Nanobody designs against a DUF4265 domain-containing protein from Actinomycetes

Target sequence: MSEADSGTGANEQFVKVVFELQQDDDGWPPVGREGLWAVPVTADTVRLDNTPWFARNVASGDLFRVHRSEDGQLVADERLEWSGNCTIRIIPFADGALGGSRQRVLDLFAPLGVTGEGLQQFGMVALDVPPDADLAAVKRQLRDGARDGWWDYEEGCVGDAWLEAEPQDRDV

Starting nanobody, numbered sequentially along the chain like the target: QVQLQESGGGLVQPGGSLRLSCAASGTSVRLLSLGWYRQAPGKERELVASIFVTGSTKYAESVEGRFTISRDNVKNTLYLQMNSLKPEDTAMYYCRDFKEGSWGQGTQVTVSS

Backbone model:
Amino acid sequence: MSEADSGTGANEQFVKVVFELQQDDDGWPPVGREGLWAVPVTADTVRLDNTPWFARNVASGDLFRVHRSEDGQLVADERLEWSGNCTIRIIPFADGALGGSRQRVLDLFAPLGVTGEGLQQFGMVALDVPPDADLAAVKRQLRDGARDGWWDYEEGCVGDAWLEAEPQDRDV
Amino acid sequence: QVQLQESGGGLVQPGGSLRLSCAASGTSVRLLSLGWYRQAPGKERELVASIFVTGSTKYAESVEGRFTISRDNVKNTLYLQMNSLKPEDTAMYYCRDFKEGSWGQGTQVTVSS
């Protein structure tokens, strides 16, 4: 059965939202701000439309409160609602089986319904894992790759379903 | 091009501590994702600890709670603090830049009972 398309409002538009990043005492992450694309929802809220490279505990589809700075930029304040998507970041090793290829990482996860994007400057891939993906399968593929020397990875934004899919201390 | 130089290895008794250093040049350590590896005779190199450019850290199960990875952006140096050392920690230790795959030359750690 096809669904009726009634969710399309007038002229969907994308805006850039700046996330001010909290750097640790060592200056990590190496940038103080990150811009993400979003769709306005109300006058002071947006829904994110891409996956962050650096912002922690932020995922594509999240609802955020924003304000406009004196410079005219939209700046993210608090997250109002988590989308249910997980953000996972991977650094494929140049001497691993994938040869450091960010595209081959993306190709490996695509059959699991996972999307993502590569960032050449840091040799990194950010994955967007939807809540209806087989989270246990995604998590196993990450752990197997790390064990086999293909990559290292981090959990940038995850929830209880992800954590419960496998025990947290099995990753080491 | 990233150049990496390890130091701080040595001979230590079980239960002792060492702090390894990895001096970087050619770029700032704050722009890198980095790791410490070790290789015992006859074994493959294994990842011991890593720190992502995002600031996240991870540890191998065998060293979690005993080892700490850190860095100093002013000195442009990555560290591995190793506490409660055991004979099975005996290995050549290497630091590695994940993006280019650059390795240091290694520093020997020997834990002798």
């Amino acid at each position: 059965m096809s669904e009726a398309d009634s969710g399309t409002g007038a002229n969907e538009q994308f805006v850039k939202v700046v996330f001010e990043l909290q750097q640790d005492d060592d200056g990590w992450p190496p940038v103080g701000r990150e811009g993400l694309w979003a769709v306005p929802v109300t006058a002071d809220t947006v829904r994110l439309d891409n996956t962050p490279w650096f912002a922690r505990n932020v995922a594509s589809g999240d609802l955020f409160r924003v304000h406009r700075s004196e410079d005219g930029q939209l700046v993210a304040d608090e997250r109002l609602e988590w989308s249910g998507n997980c953000t996972i970041r991977i650094i494929p090793f140049a001497d691993g089986a994938l040869g450091g290829s960010r595209q081959r990482v993306l190709d490996l996860f695509a059959p699991l319904g996972v999307t993502g994007e590569g960032l050449q400057q840091f040799g990194m891939v950010a994955l967007d894992v939807p809540p209806d993906a087989d989270l246990a399968a995604v998590k196993r593929q990450l752990r197997d790759g790390a064990r086999d020397g293909w990559w290292d990875y981090e959990e940038g934004c995850v929830g209880d379903a992800w954590l419960e899919a496998e025990p947290q201390d099995r990753d080491v | 091009q990233v150049q990496l130089q390890e130091s701080g290895g040595g001979l230590v008794q079980p239960g002792g501590s060492l702090r390894l250093s990895c001096a970087a040049s050619g770029t700032s350590v704050r722009l890198l994702s980095l790791g410490w590896y070790r290789q015992a005779p006859g074994k493959e190199r294994e990842l011991v600890a890593s720190i992502f450019v995002t600031g996240s850290t991870k540890y191998a199960e065998s060293v979690e709670g005993r080892f700490t990875i850190s860095r100093d952006n002013v000195k442009n140096t990555l560290y591995l603090q190793m506490n409660s050392l055991k004979p099975e920690d005996t290995a050549m230790y290497y630091c590695r830049d994940f993006k280019e795959g650059s390795w240091g030359q290694g520093t020997q750690v020997t834990v002798s009972s």

All structures and changes in binding described here are computed predictions, not measurements.

Trial 1 makes two swaps in the starting nanobody, L32T in CDR1 and F52A in CDR2, and the result is a much poorer predicted binder. L32 has no stable contact with the target, whereas F52 lies against target I91, D152, Y153 and E154. The variant cannot be placed reliably on the target. Trimming the ring to a methyl group is the likelier cause, though the swaps are not tested separately. The starting design remains the template, the best design so far on which each trial builds.

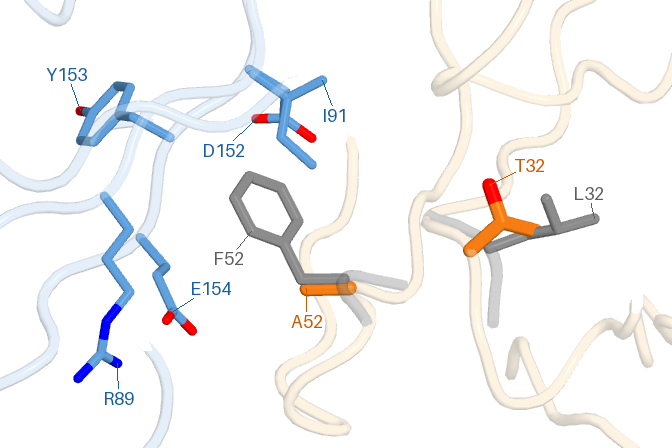
F52A and L32T near target R89, I91 and D152 to E154, overlaid on the earlier pose, with old side chains gray, new ones orange and target residues blue. The close-ups each come from a single predicted structure, whose polar contacts are dashed; only those that persist from model to model count as bonds in the text.

Trial 2, S33R in CDR1, gives a large predicted loss. The small serine only grazes target I91, and with arginine no dependable pose emerges. A long, charged side chain probably fits badly beside this hydrophobic residue.

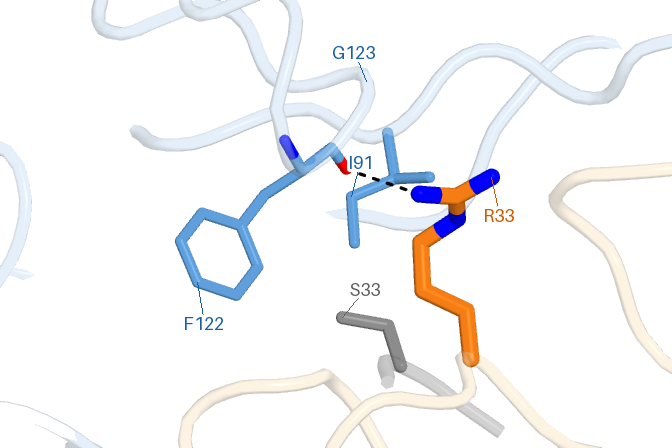
S33R with target I91, F122 and G123.

Trial 3 tries F52E, and predicted affinity is far lower. The phenyl ring that covers target I91 and D152 to E154 gives way to a carboxylate, and the binding position becomes uncertain. Glutamate would both remove nonpolar surface and put a negative charge near two acidic target residues.

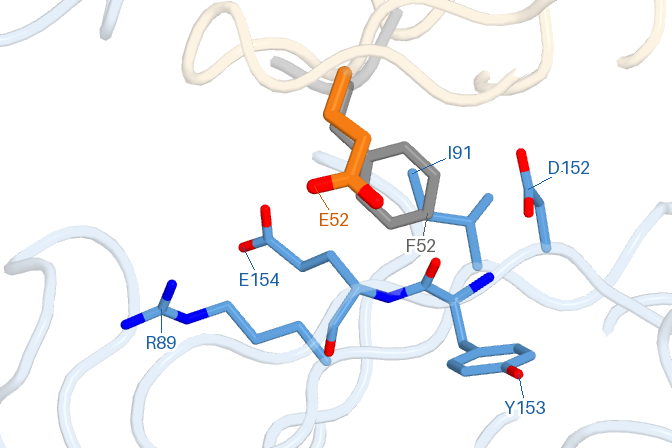
F52E overlaid on the earlier pose, with target R89, I91, D152, Y153 and E154.

In trial 4, F52S is predicted to be very harmful. Again the ring's contacts give way to an unsettled complex. Serine is neutral, so charge repulsion cannot be the whole problem at this position. The loss of hydrophobic bulk against target I91 and Y153 would account for both results.

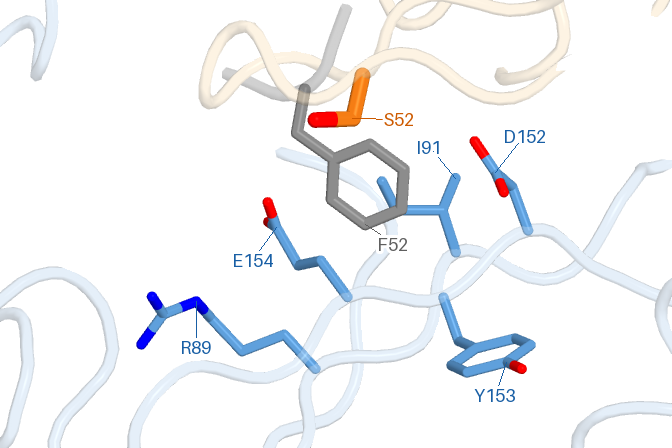
F52S with target R89, I91, D152, Y153 and E154.

Trial 5 makes the CDR1 swap V29N, a predicted loss. V29 only brushes target W28, yet the asparagine variant has no reliable pose. So slight a contact does not explain the result, although the valine may help hold its own loop in shape.

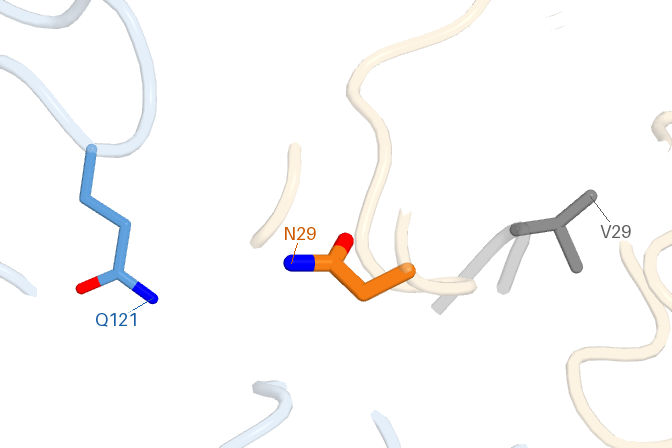
V29N overlaid on the earlier pose, with target Q121.

Trial 6 combines R30S in CDR1 with S50D in CDR2, and predicted affinity is lower. In the template, binder R30 rests on target P30 and hydrogen-bonds to the backbone of target G27 and P30, while binder S50 hydrogen-bonds to target D152. The swaps remove the arginine's reach and bring two acids together. The variant's placement is uncertain, and the loss cannot be assigned to either swap alone.

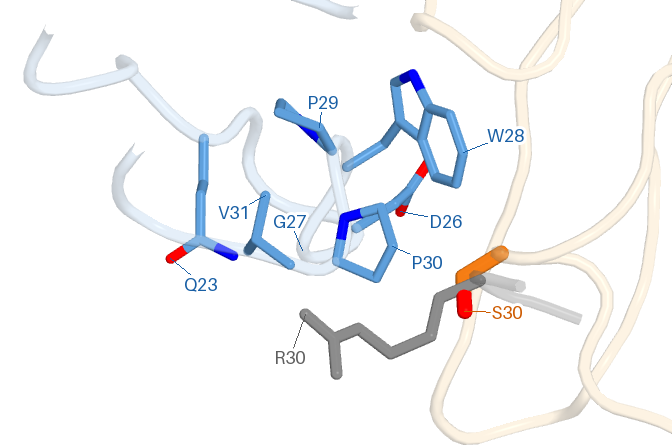
R30S with target Q23, D26, G27, W28, P29, P30 and V31.

Trial 7 pairs R30S with F98Y in CDR3 and yields a much better predicted binder. Binder S30 gives up the arginine's hydrogen bonds and sits against target W28 instead. Y98 keeps the phenylalanine's contacts with target I91 and F93, and also reaches target D152, making a hydrogen bond to it. Tyrosine plausibly suits a spot where a hydrophobic patch borders an acid, but this trial does not divide the credit. Both swaps enter the template.

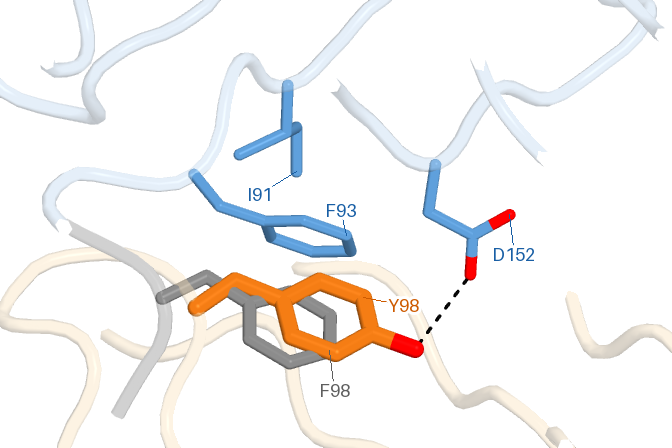
F98Y with target I91, F93 and D152.

Trial 8, F52L, is predicted to be helpful. Leucine touches the same four target residues as phenylalanine: I91, D152, Y153 and E154. Nearby, binder T54 gains contact with target M124 and binder S56 with target E154, while the backbone of binder G55 loses a hydrogen bond to target R56. The site evidently does not need an aromatic ring, and a somewhat smaller hydrophobic side chain may let CDR2 settle more closely. L52 is carried forward.

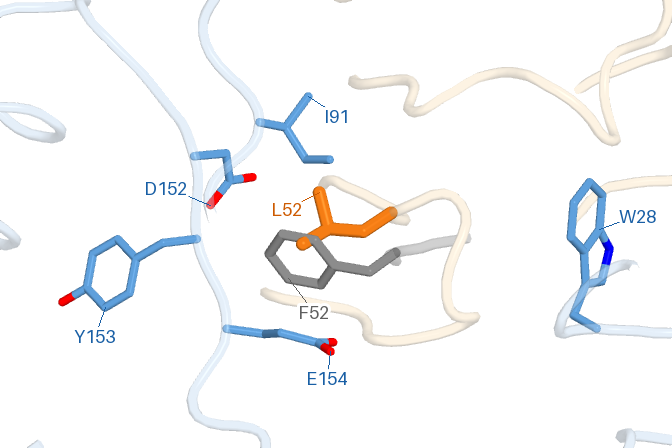
F52L with target W28, I91, D152, Y153 and E154.

With Y98K in trial 9, predicted affinity is much lower. In the template, Y98 lies against target I91, F93 and D152, and its backbone hydrogen-bonds to that of target A94. The lysine variant finds no convincing pose. Lysine could in principle pair with D152, but a flexible, charged chain is probably a poor substitute for a flat ring over I91 and F93.

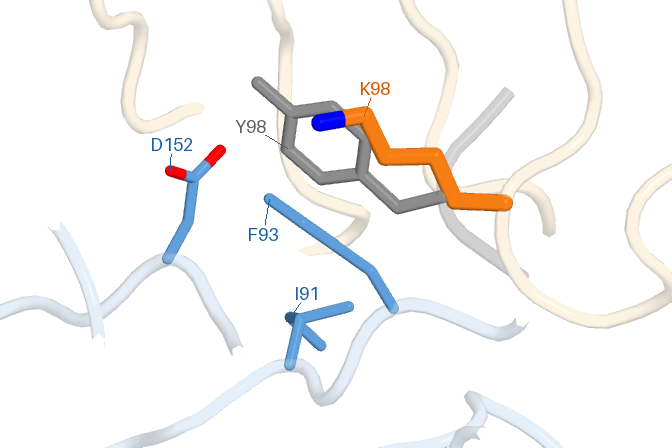
Y98K with target I91, F93 and D152.

Trial 10 makes L52F and V53W together in CDR2, for a large predicted loss. F52 keeps the leucine's partners. At binder position 53, valine contacts target P30, F122 and M124, while tryptophan keeps the last two and trades P30 for target W53 and F54. The surroundings shift too. Binder L32 picks up target W28 and F122, but binder L31 leaves F122, binder S33 leaves target I91, and binder T54 loses its backbone hydrogen bond to target R56. Two adjacent large rings may push the loops out of place. Because L52F undoes an earlier predicted gain, tryptophan cannot take all the blame.

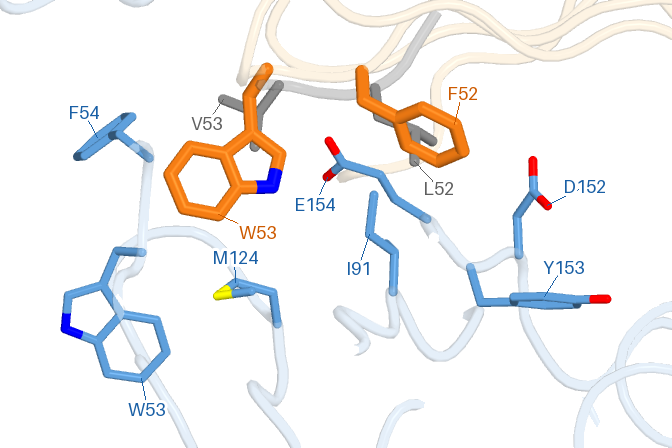
V53W and L52F with target W53, F54, I91, M124, D152, Y153 and E154.

Trial 11, L52N, produces a far poorer predicted binder. The leucine's fit against target I91 and D152 to E154 is replaced by an ill-defined complex. Asparagine is close to leucine in size and shape but polar, which suggests that this position needs hydrophobic character as well as volume.

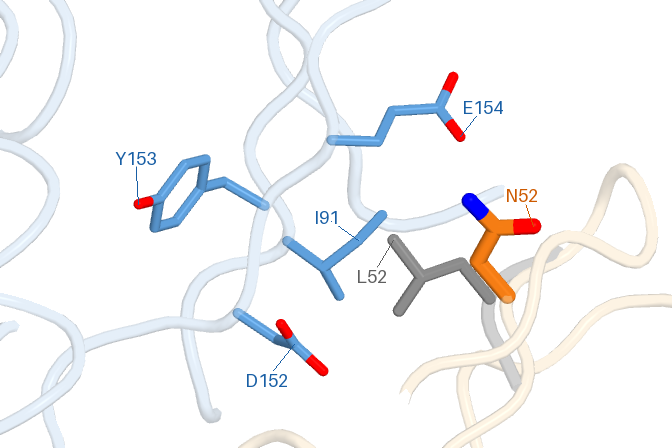
L52N overlaid on the earlier pose, with target I91, D152, Y153 and E154.

Trial 12 tests S50D alone, and predicted affinity is higher. The serine's hydrogen bond to target D152 is replaced by a close approach of two negative charges, which would normally be unfavorable. Binder K58 gains packing against D152, and binder K99 against target F122 and G123, while binder L52 loses target E154 and binder Y98 loses D152. The positive charge of K58 may offset the repulsion, but the contacts do not clearly explain the gain. The same swap was part of a predicted loss in trial 6, so its effect may depend on the surrounding residues. D50 joins the template.

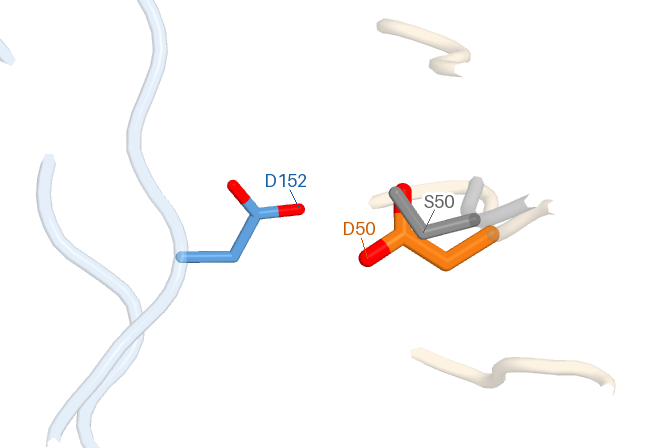
S50D with target D152.

In trial 13, the CDR2 swap K58Y is predicted to be strongly harmful. K58 lies along target D152, forms a salt bridge with it and hydrogen-bonds to the backbone of target Y153. With tyrosine, the nanobody has no trustworthy placement. A neutral ring cannot make the salt bridge, and it may also leave binder D50 and target D152 without a countercharge.

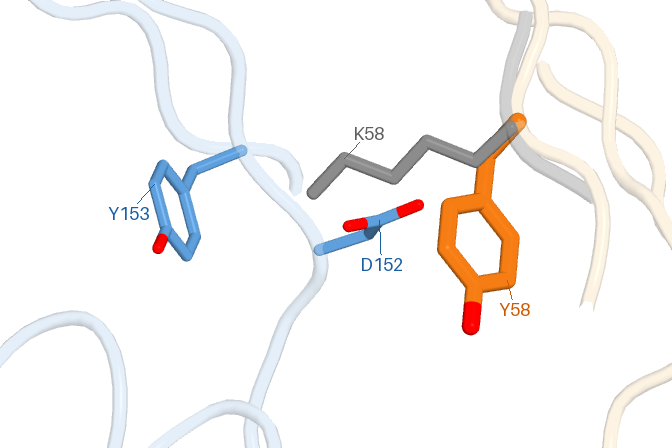
K58Y overlaid on the earlier pose, with target D152 and Y153.

Trial 14, Y98F, brings a large predicted loss. Phenylalanine keeps the contacts with target I91 and F93 and the backbone hydrogen bond to target A94. The losses appear elsewhere: binder T54 with target M124, binder K99 with target F122, and the hydrogen bond from binder W103 to target D95. This swap isolates the tyrosine hydroxyl and supports a role for F98Y in trial 7. However, Y98 shows no hydrogen bond to target D152 in this template, so why the hydroxyl matters so much is unclear.

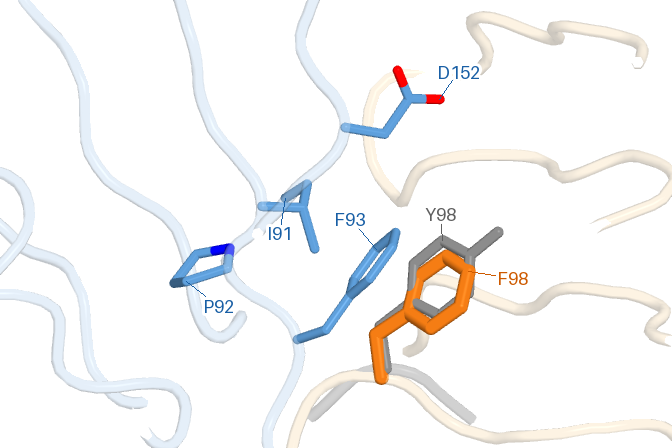
Y98F with target I91, P92, F93 and D152.

Trial 15 combines L52I and K58I, and predicted affinity is far lower. In the template, L52 contacts target I91, D152 and Y153, and K58 supplies its salt bridge and hydrogen bond. Neither isoleucine keeps a stable contact with the target. Losing the lysine's charge could be enough, as trial 13 suggests, so isoleucine at position 52 cannot be judged on its own.

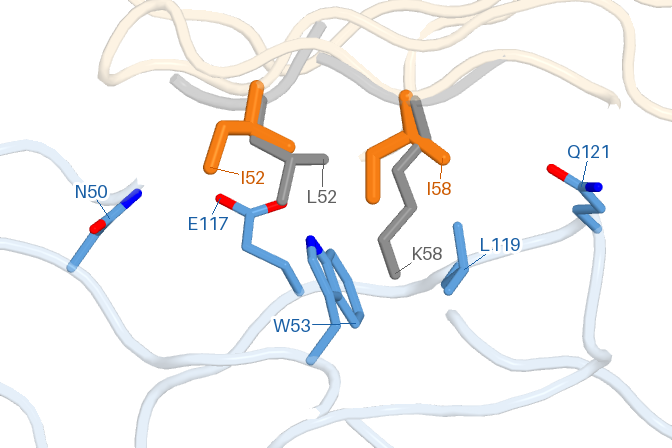
L52I and K58I, with the old binder overlaid on the new pose, and target N50, W53, E117, L119 and Q121.

Trial 16 makes D50S and V53F, and the variant is a much poorer predicted binder. In the template, binder D50 sits near target D152 and binder V53 fits against target F122 and M124. After the swaps no reliable pose remains. D50S reverses a predicted gain, and phenylalanine may be too bulky for the valine's place. As in trial 10, the aromatic at position 53 comes with a reversion, so crowding is only an inference.

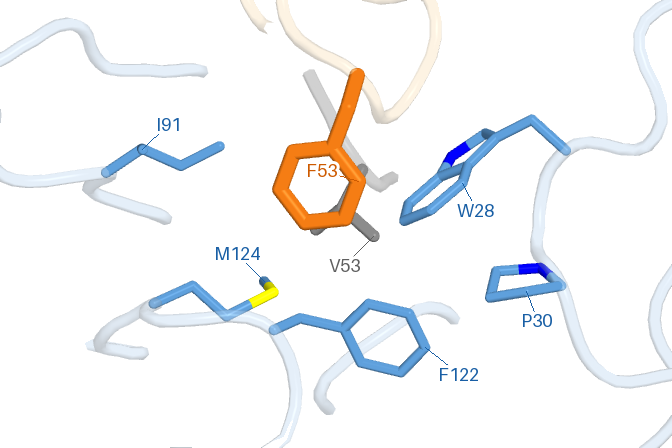
V53F with target W28, P30, I91, F122 and M124.

The best design overall is the template from trial 12, which carries R30S, S50D, F52L and F98Y. It is a much better predicted binder than the start, and its interface is modelled with confidence.

Final sequence: QVQLQESGGGLVQPGGSLRLSCAASGTSVSLLSLGWYRQAPGKERELVADILVTGSTKYAESVEGRFTISRDNVKNTLYLQMNSLKPEDTAMYYCRDYKEGSWGQGTQVTVSS

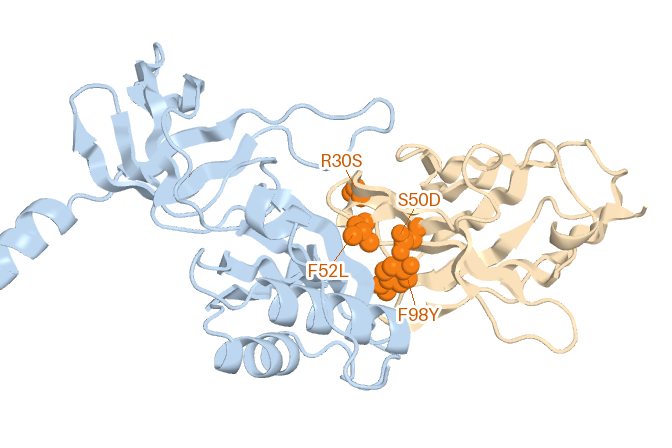
The whole final complex, with the target pale blue, the binder pale orange and the side chains that differ from the start as orange spheres.

For this target, the predictions favor a binder that covers target I91 and F93 with nonpolar surface and meets the neighboring D152 with a positive charge. Binder positions 52, 58 and 98 have the clearest support. Position 52 wants a hydrophobic side chain, with leucine ahead of phenylalanine. Position 58 wants lysine, for its bonds to target D152 and Y153. Position 98 wants tyrosine, hydroxyl included. With those in place, aspartate is favored over serine at position 50, while the serine at position 30 is never tested alone.

Around this core, binder L31, V53 and K99 contact target F122, binder T54 and S56 hydrogen-bond to target E154, and binder R96 and W103 engage target D95. Of these, only V53 is varied. The predictions argue against small polar or acidic side chains at binder position 52, neutral replacements for K58, lysine or phenylalanine at 98, arginine at 33 and asparagine at 29. Large aromatics at 53 also look unfavorable, though that evidence comes only from paired swaps.